The target is Peptidase S1 from Paracoccaceae.

Target sequence: MKTLVAAAALTLCAGAAHACPDFSYSGYGISASGSQLYSASTYQVIAGGSSDLAACGFSGYGFVAVAPDFELYYSQDGAYDLTFRLNTACDSILLINDPNGNWWWDDDSNGNLDASINVGRGVDGTYDIWVGTVGAGTCDASITFETF

Starting binder sequence: VELSREEKLKLVEDLYDRFMEAKREGNSKLKRKIWEEIMEALDNMTEEELEDLPPKMKKNAYMNYRALKAQ

This is the structural model for those sequences.
């Protein structure tokens, strides 16, 4: 017979469950080449989510969704630098996982507490992109993909 | 038959490399399928074996495995 005490004791593994950014999920898919993004592309998004980056061992901070907000399928068809920048009315962060699995994070390089990331020449492949907030909560944002 | 420690680590590294290739190629269905195989393979490893995972997996697949298990 299973005792009620034993079942309760098994739930002592009640360490807080937390979800972390998971690039195995897909976000809103965008296919573009370096030459196409020379004419910048801007998308609307709600910044924020339930995943606390500090609890996931990131050196950066902020709150993002578990799944990426966007997934850019990038073709490097020239000597372009690939950039991502936010425009928000709130305190925002940008998190990117590049095609090689490297993480990029920024909180205010685009001024006005808006994030910007330049990945340089950028490798071909899939960039997973999260648009987050510094504090808990959400805000309306836009993200611009642009090559130079 | 049970895989040795080294065979488990090689299996997981091979799966991870295939996952990253699918990610780079934008093959979303294959990417998700291999990810599920990685999570299952990690479930079959001991704590000691998990400590020996390749560094390239630490801040992605292993991070997400630990978060999924939340212990």
């Amino acid at each position: 017979m299973k005792t009620l005490v034993a079942a309760a004791a098994l739930t002592l593994c009640a360490g807080a469950a937390h979800a972390c950014p998971d690039f195995s999920y897909s976000g809103y898919g965008i296919s573009a080449s370096g030459s196409q993004l020379y004419s910048a592309s801007t998308y609307q998004v709600i910044a924020g989510g339930s995943s606390d980056l500090a609890a996931c061992g990131f050196s950066g901070y902020g709150f993002v969704a578990v799944a990426p907000d966007f997934e850019l399928y990038y073709s490097q068809d020239g000597a372009y630098d690939l950039t991502f920048r936010l425009n928000t009315a709130c305190d925002s962060i940008l998190l990117i996982n590049d095609p090689n699995g490297n993480w990029w994070w920024d909180d205010d390089s685009n001024g006005n507490l808006d994030a910007s990331i330049n990945v340089g020449r950028g490798v071909d492949g899939t960039y997973d992109i999260w648009v987050g907030t510094v504090g808990a909560g959400t805000c309306d944002a836009s993200i611009t993909f642009e090559t130079f | 038959v049970e895989l040795s420690r080294e065979e488990k680590l090689k299996l997981v590294e091979d799966l991870y490399d295939r996952f990253m290739e699918a990610k780079r190629e934008g093959n979303s269905k294959l990417k998700r399928k291999i990810w599920e195989e990685i999570m299952e393979a990690l479930d079959n490893m001991t704590e000691e074996e998990l400590e020996d995972l390749p560094p390239k997996m630490k801040k992605n697949a292993y991070m997400n495995y630990r978060a999924l298990k939340a212990q």

Every structure here is computed, and every statement about binding is inferred from those structures rather than measured.

## Position 34

The starting binder is our first template, and it has no reliable pose on the target. What does Ile34→Thr, in its second helix, do? The mutant is predicted to diminish binding and is set aside. It has no reliable pose either, so contacts can't tell us why.

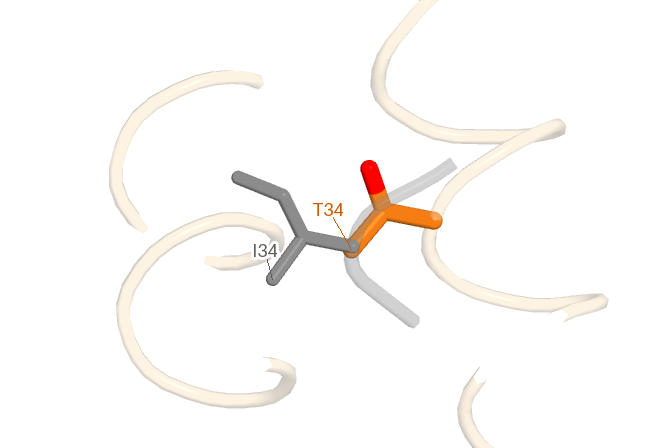
Ile34→Thr, with the old side chain in gray and the new one in orange; target residues, blue in these close-ups, are too distant to appear here. Each close-up shows one of several predicted models, with close polar atoms joined by dashes; only those that persist from model to model count as bonds in the text.

## Position 23

Lys23, in the binder's first helix, has no dependable contacts yet. What about Lys23→His? This mutation is predicted to boost binding and enters the template. A defined pose appears, with His23 resting against the target's Phe23, Pro99 and Thr126 and hydrogen bonding to Thr126 and the backbone of Asp98. A ring that both packs and hydrogen bonds may help settle the helix here.

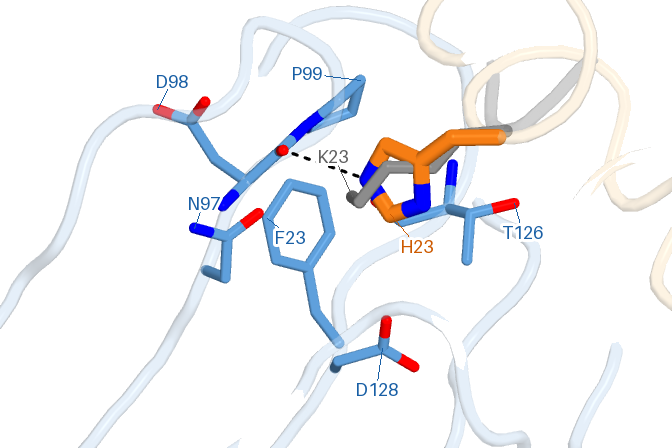
Lys23→His beside the target's Phe23, Asp98, Pro99 and Thr126.

## Position 19

The binder's Phe19, on the same helix, lies against the target's Phe23 and Ser24. How does Phe19→Leu fare? It is predicted to diminish binding, so Phe19 stays. The pose becomes uncertain, perhaps because leucine, though hydrophobic, lacks the broad aromatic face that covered this patch.

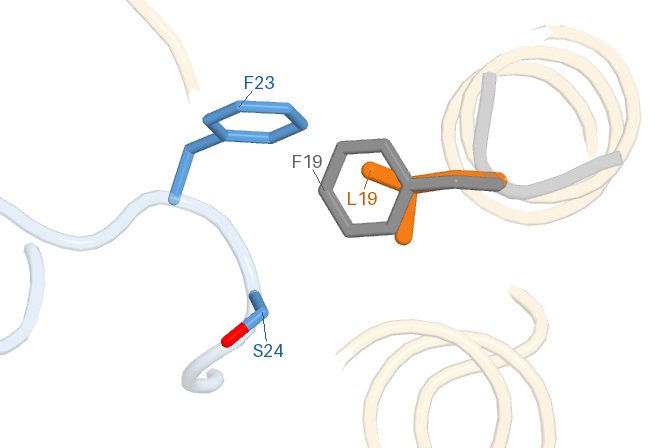
Phe19→Leu with the target's Phe23 and Ser24.

## Positions 31 and 32

In the binder's second helix, Lys31 forms salt bridges with the target's Glu71 and Asp128 and hydrogen bonds to its Phe23 backbone. Neighboring Arg32 hydrogen bonds to the target's Ser24 and leans on Tyr25. What happens with Lys31→Glu and Arg32→Leu?

The pair is predicted to diminish binding sharply and is dropped. No convincing pose remains. Glutamate would face like charges, and leucine's side chain cannot hydrogen bond, so either could be responsible.

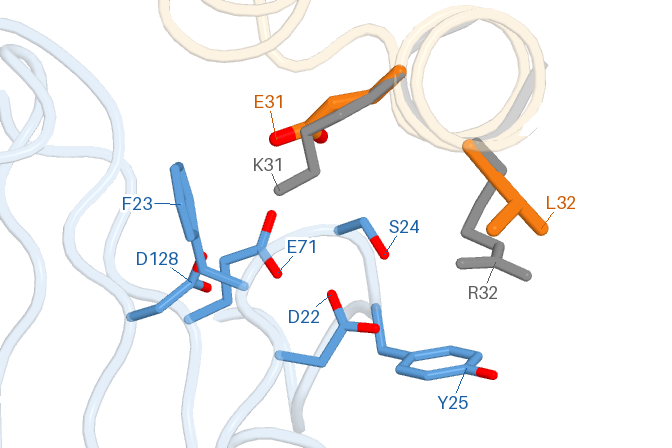
Lys31→Glu and Arg32→Leu, laid onto the template's pose near the target's Ser24, Tyr25, Glu71 and Asp128.

## Positions 25 and 26

The binder's Glu25 ends the first helix and grazes the target's Thr126, while Gly26, in the following loop, brushes Tyr73 and Thr126. What do Glu25→Arg and Gly26→Ala do? Together they are predicted to diminish binding greatly, and the template stands. The mutant has no settled pose. Such light contacts explain little, though the turn may need glycine's backbone freedom.

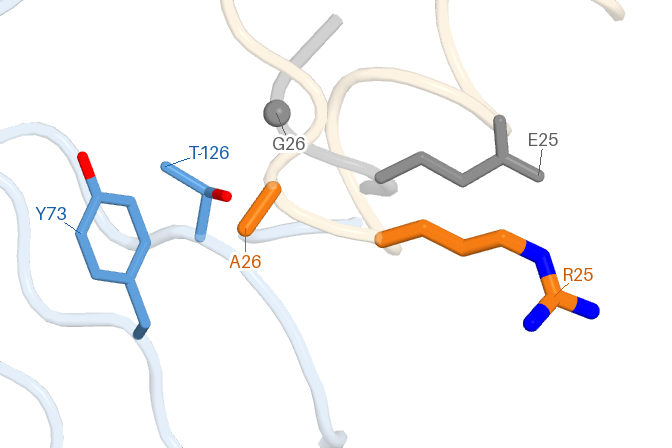
Glu25→Arg and Gly26→Ala near the target's Tyr73 and Thr126.

## Positions 20 and 31

Met20, in the binder's first helix, sits against the target's Phe23 and Asn100, and Lys31 still pairs with the target's Glu71 and Asp128. How about Met20→Tyr with Lys31→Asn? A steep fall in binding is predicted, and neither is kept. The pose is again unreliable. Short, neutral asparagine cannot make those salt bridges, but a bulky tyrosine might also fit poorly.

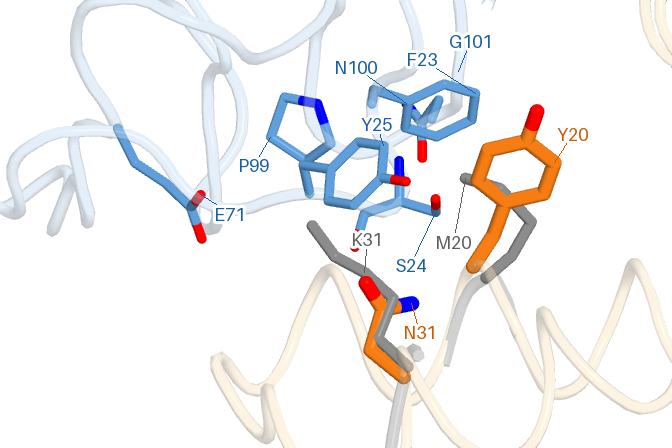
Met20→Tyr and Lys31→Asn, laid onto the template's pose near the target's Phe23, Glu71 and Asn100.

## Positions 53 and 64

The binder's Leu53 is a loop residue with no lasting target contact, while Asn64, in the fourth helix, hydrogen bonds to the target's Pro21 backbone. What comes of Leu53→Ile and Asn64→Leu?

This mutant is predicted to boost binding greatly and becomes the template. Ile53 stays out of the interface, but Leu64 settles against the target's Asp22. Nearby, the binder's Met63 gains contact with the target's Gly57 and Trp103. Better packing along the fourth helix is a plausible cause, although the mutations were not tried separately.

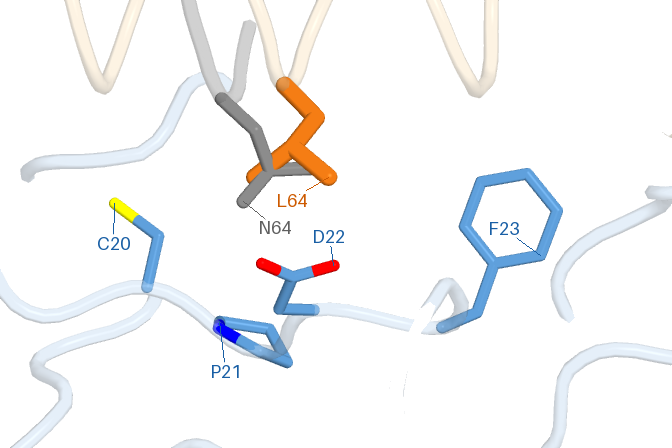
Asn64→Leu beside the target's Cys20, Pro21, Asp22 and Phe23.

## Position 16

Tyr16, in the binder's first helix, only just reaches the target's Asn100. What is the effect of Tyr16→Phe, which removes a hydroxyl? It is predicted to diminish binding strongly, so tyrosine remains. Phe16 makes no persistent target contact, and the binder's Leu64 picks up the target's Phe58. These small shifts don't account for so large a loss.

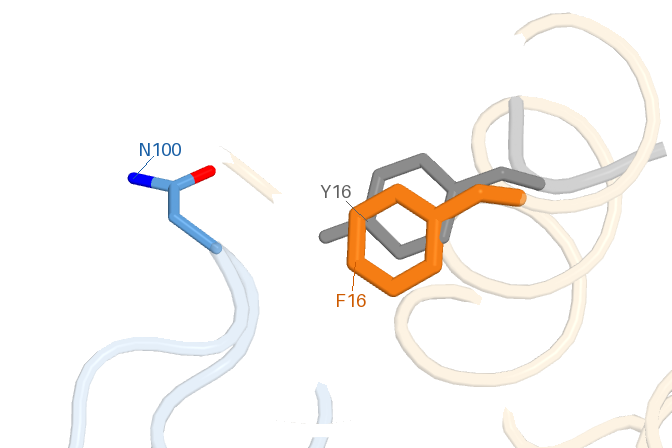
Tyr16→Phe near the target's Asn100.

## Positions 23 and 28

The binder's His23 now contacts the target's Asp98, Pro99 and Thr126, and Ser28, at the start of the second helix, hydrogen bonds to the target's Ser26. How does the template respond to His23→Lys and Ser28→Pro?

The combination is predicted to boost binding, and both carry forward. The restored Lys23 forms a salt bridge with the target's Asp128 and hydrogen bonds to Asn97, Asp98 and Thr126. Pro28 only skims the target's Ser26, but proline often suits a helix's first turn. Either could contribute. Since histidine beat lysine in the starting binder, lysine's value may depend on the other mutations now present.

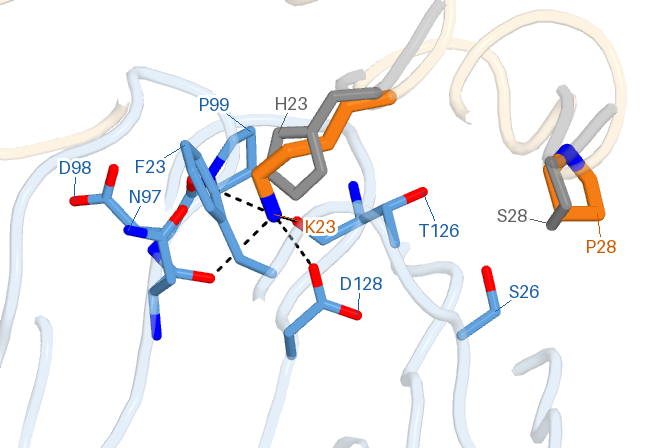
His23→Lys and Ser28→Pro with the target's Ser26, Asn97, Asp98, Thr126 and Asp128.

## Position 59

In the binder's fourth helix, the backbone of Lys59 hydrogen bonds to the target's Trp103. What follows from Lys59→Leu? Predicted binding is much diminished, and Lys59 stays. Leu59 does nestle against the target's Phe58 and Trp103, but the binder's Met63 loses the target's Phe58, and Leu64 loses its Phe23. The new packing may come at the neighbors' expense, and removing a positive charge near an acidic target could also hurt.

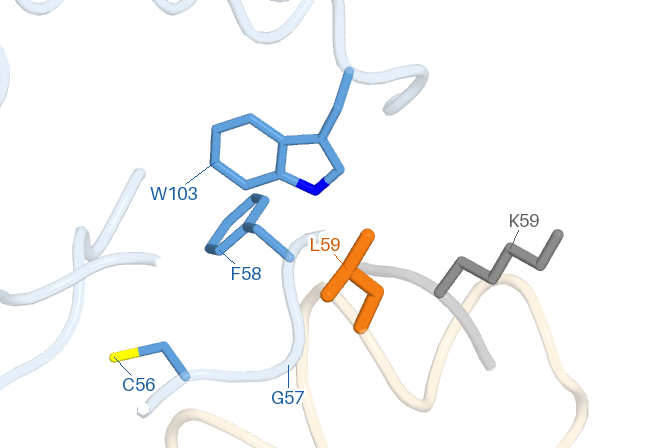
Lys59→Leu beside the target's Gly57, Phe58 and Trp103.

## Positions 64 and 67

Further along that helix, the binder's Leu64 lies on the target's Asp22 and Phe23, and Ala67 lightly touches its Cys20 and Cys56. What about Leu64→Thr and Ala67→Thr? They are predicted to diminish binding severely and are discarded. No dependable pose emerges. Threonine offers less hydrophobic surface than leucine, needs more room than alanine and is less comfortable in a helix, so either site could be the cause.

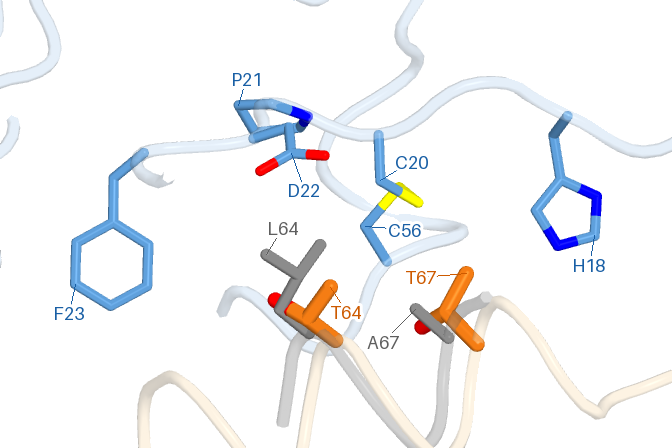
Leu64→Thr and Ala67→Thr, laid onto the template's pose near the target's Cys20, Asp22, Phe23 and Cys56.

## Positions 64 and 71

The binder's Leu64 still covers the target's Asp22 and Phe23, and its last residue, Gln71, rests on the target's Ala17. How do Leu64→Tyr and Gln71→His fare? The prediction is a large drop in binding, leaving the template unchanged. This mutant also lacks a trustworthy pose. Tyrosine may be too big for leucine's spot, though the histidine can't be ruled out.

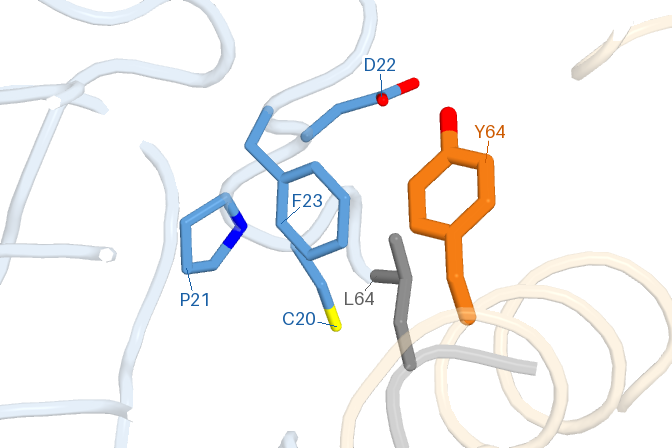
Leu64→Tyr beside the target's Pro21, Asp22 and Phe23.

## Position 24

Arg24, in the binder's first helix, lies against the target's Pro99. What does Arg24→Lys, which keeps the charge, do? It is predicted to diminish binding and is not adopted. Lys24 makes only glancing contacts around the target's Pro99, Asn100 and Asp124. Arginine's flat guanidinium group probably offers the proline a better packing surface.

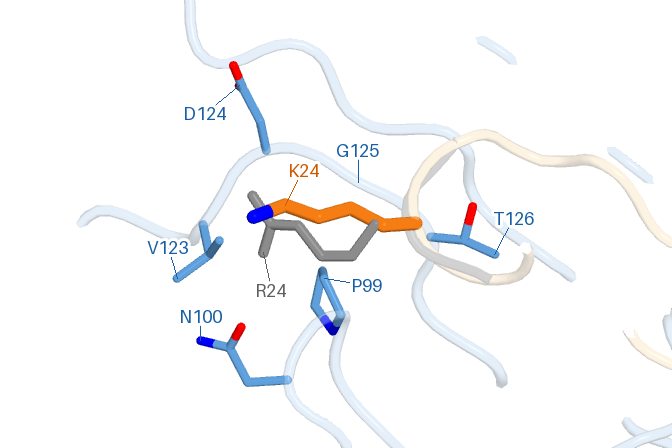
Arg24→Lys near the target's Pro99, Asn100, Asp124 and Thr126.

## Position 20

In the current template, the binder's Met20 rests on the target's Asn100. What happens with Met20→Arg? The mutation is predicted to diminish binding substantially, so methionine stays. Arg20 hydrogen bonds to the target's Asn100 backbone, but the binder's Lys31 and Arg32 lose hydrogen bonds to the target's Tyr25 and Ser24. A larger, more polar residue here may nudge the binder out of position, which would also fit the earlier tyrosine mutant.

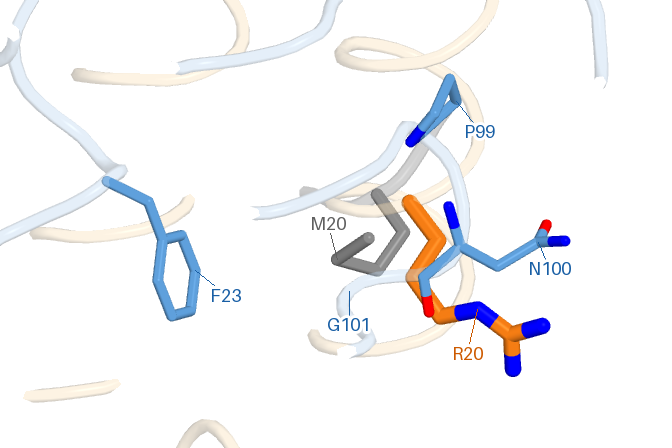
Met20→Arg with the target's Phe23, Pro99, Asn100 and Gly101.

## Positions 35 and 63

Trp35, in the binder's second helix, leans on the target's Ser24, while Met63, in the fourth, contacts the target's Gly57, Phe58 and Trp103. What comes of Trp35→Gly and Met63→Val?

The pair is predicted to boost binding and joins the template. Gly35 hardly reaches the target, while Val63 sits among the target's Phe23, Phe58 and Trp103. The binder's Arg32 also gains a salt bridge with the target's Asp22. Compact valine may suit the aromatic cluster, or removing tryptophan may make room for arginine; this mutant can't separate the two.

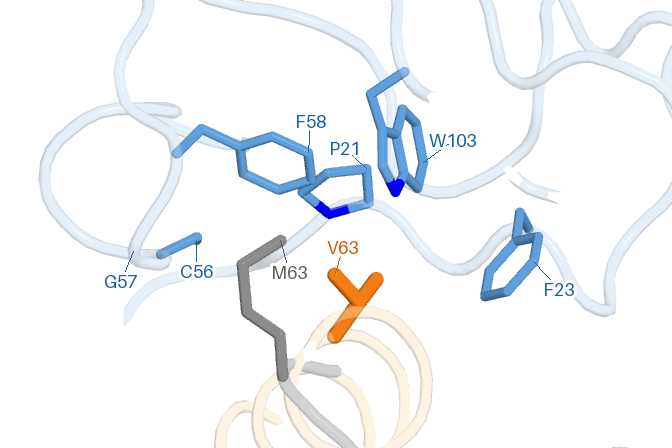
Trp35→Gly and Met63→Val, shown as a close-up of position 63 with the target's Phe23, Gly57, Phe58 and Trp103.

## Positions 2 and 25

Neither Glu2, near the binder's N-terminus, nor Glu25 now keeps a steady contact with the target. What do Glu2→Ser and Glu25→Asp do? Predicted binding is essentially unchanged, and the template is retained. The new residues also stay clear of the target, which likely explains the indifference.

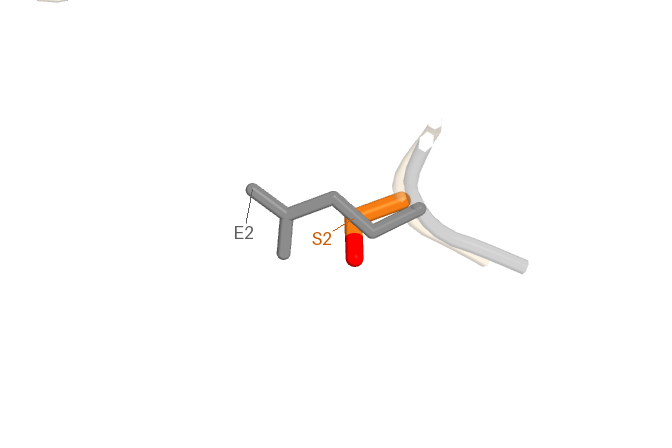
Glu2→Ser, with no target residue close enough to be drawn.

## What this target wants

The best design carries Ser28→Pro, Trp35→Gly, Leu53→Ile, Met63→Val and Asn64→Leu, with lysine back at position 23. It has a confidently modelled interface and is predicted to bind far better than the starting binder.

Final binder sequence: VELSREEKLKLVEDLYDRFMEAKREGNPKLKRKIGEEIMEALDNMTEEELEDIPPKMKKNAYVLYRALKAQ

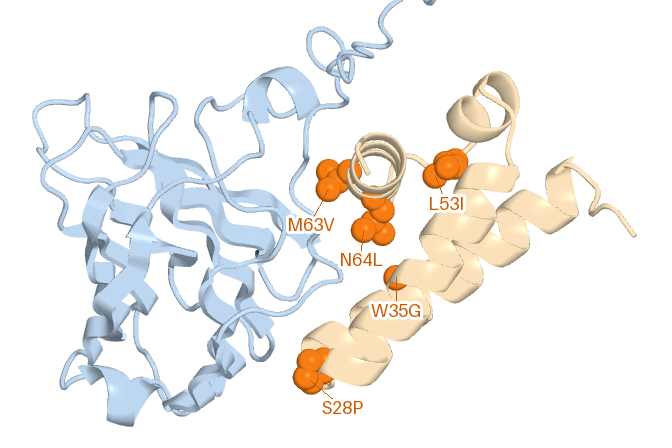
The final complex, with the target in pale blue, the binder in pale orange and side chains that differ from the start as orange spheres.

The predictions favor a binder that surrounds the target's Phe23 with hydrophobic side chains: aromatic Phe19 from the first helix, and the moderately sized aliphatic Val63 and Leu64 from the fourth. Val63 also reaches the target's Phe58 and Trp103, and the binder's Asn60 hydrogen bonds to that tryptophan.

Around this patch, they favor long, positively charged side chains. The binder's Lys23 and Lys31 both pair with the target's Asp128, Lys31 also with Glu71, and Arg32 with Asp22. Keeping the binder's Tyr16, Met20, Arg24 and Lys59 is favored too, since each single replacement tried is predicted to diminish binding.

The paired mutants suggest, less firmly, avoiding the loss of charge at binder positions 31 and 32, threonine or tyrosine at 64, and larger residues in place of Gly26 or Ala67. The predictions also disfavor gaining one new contact at the cost of established ones, as seen with Leu59 and Arg20 in the binder.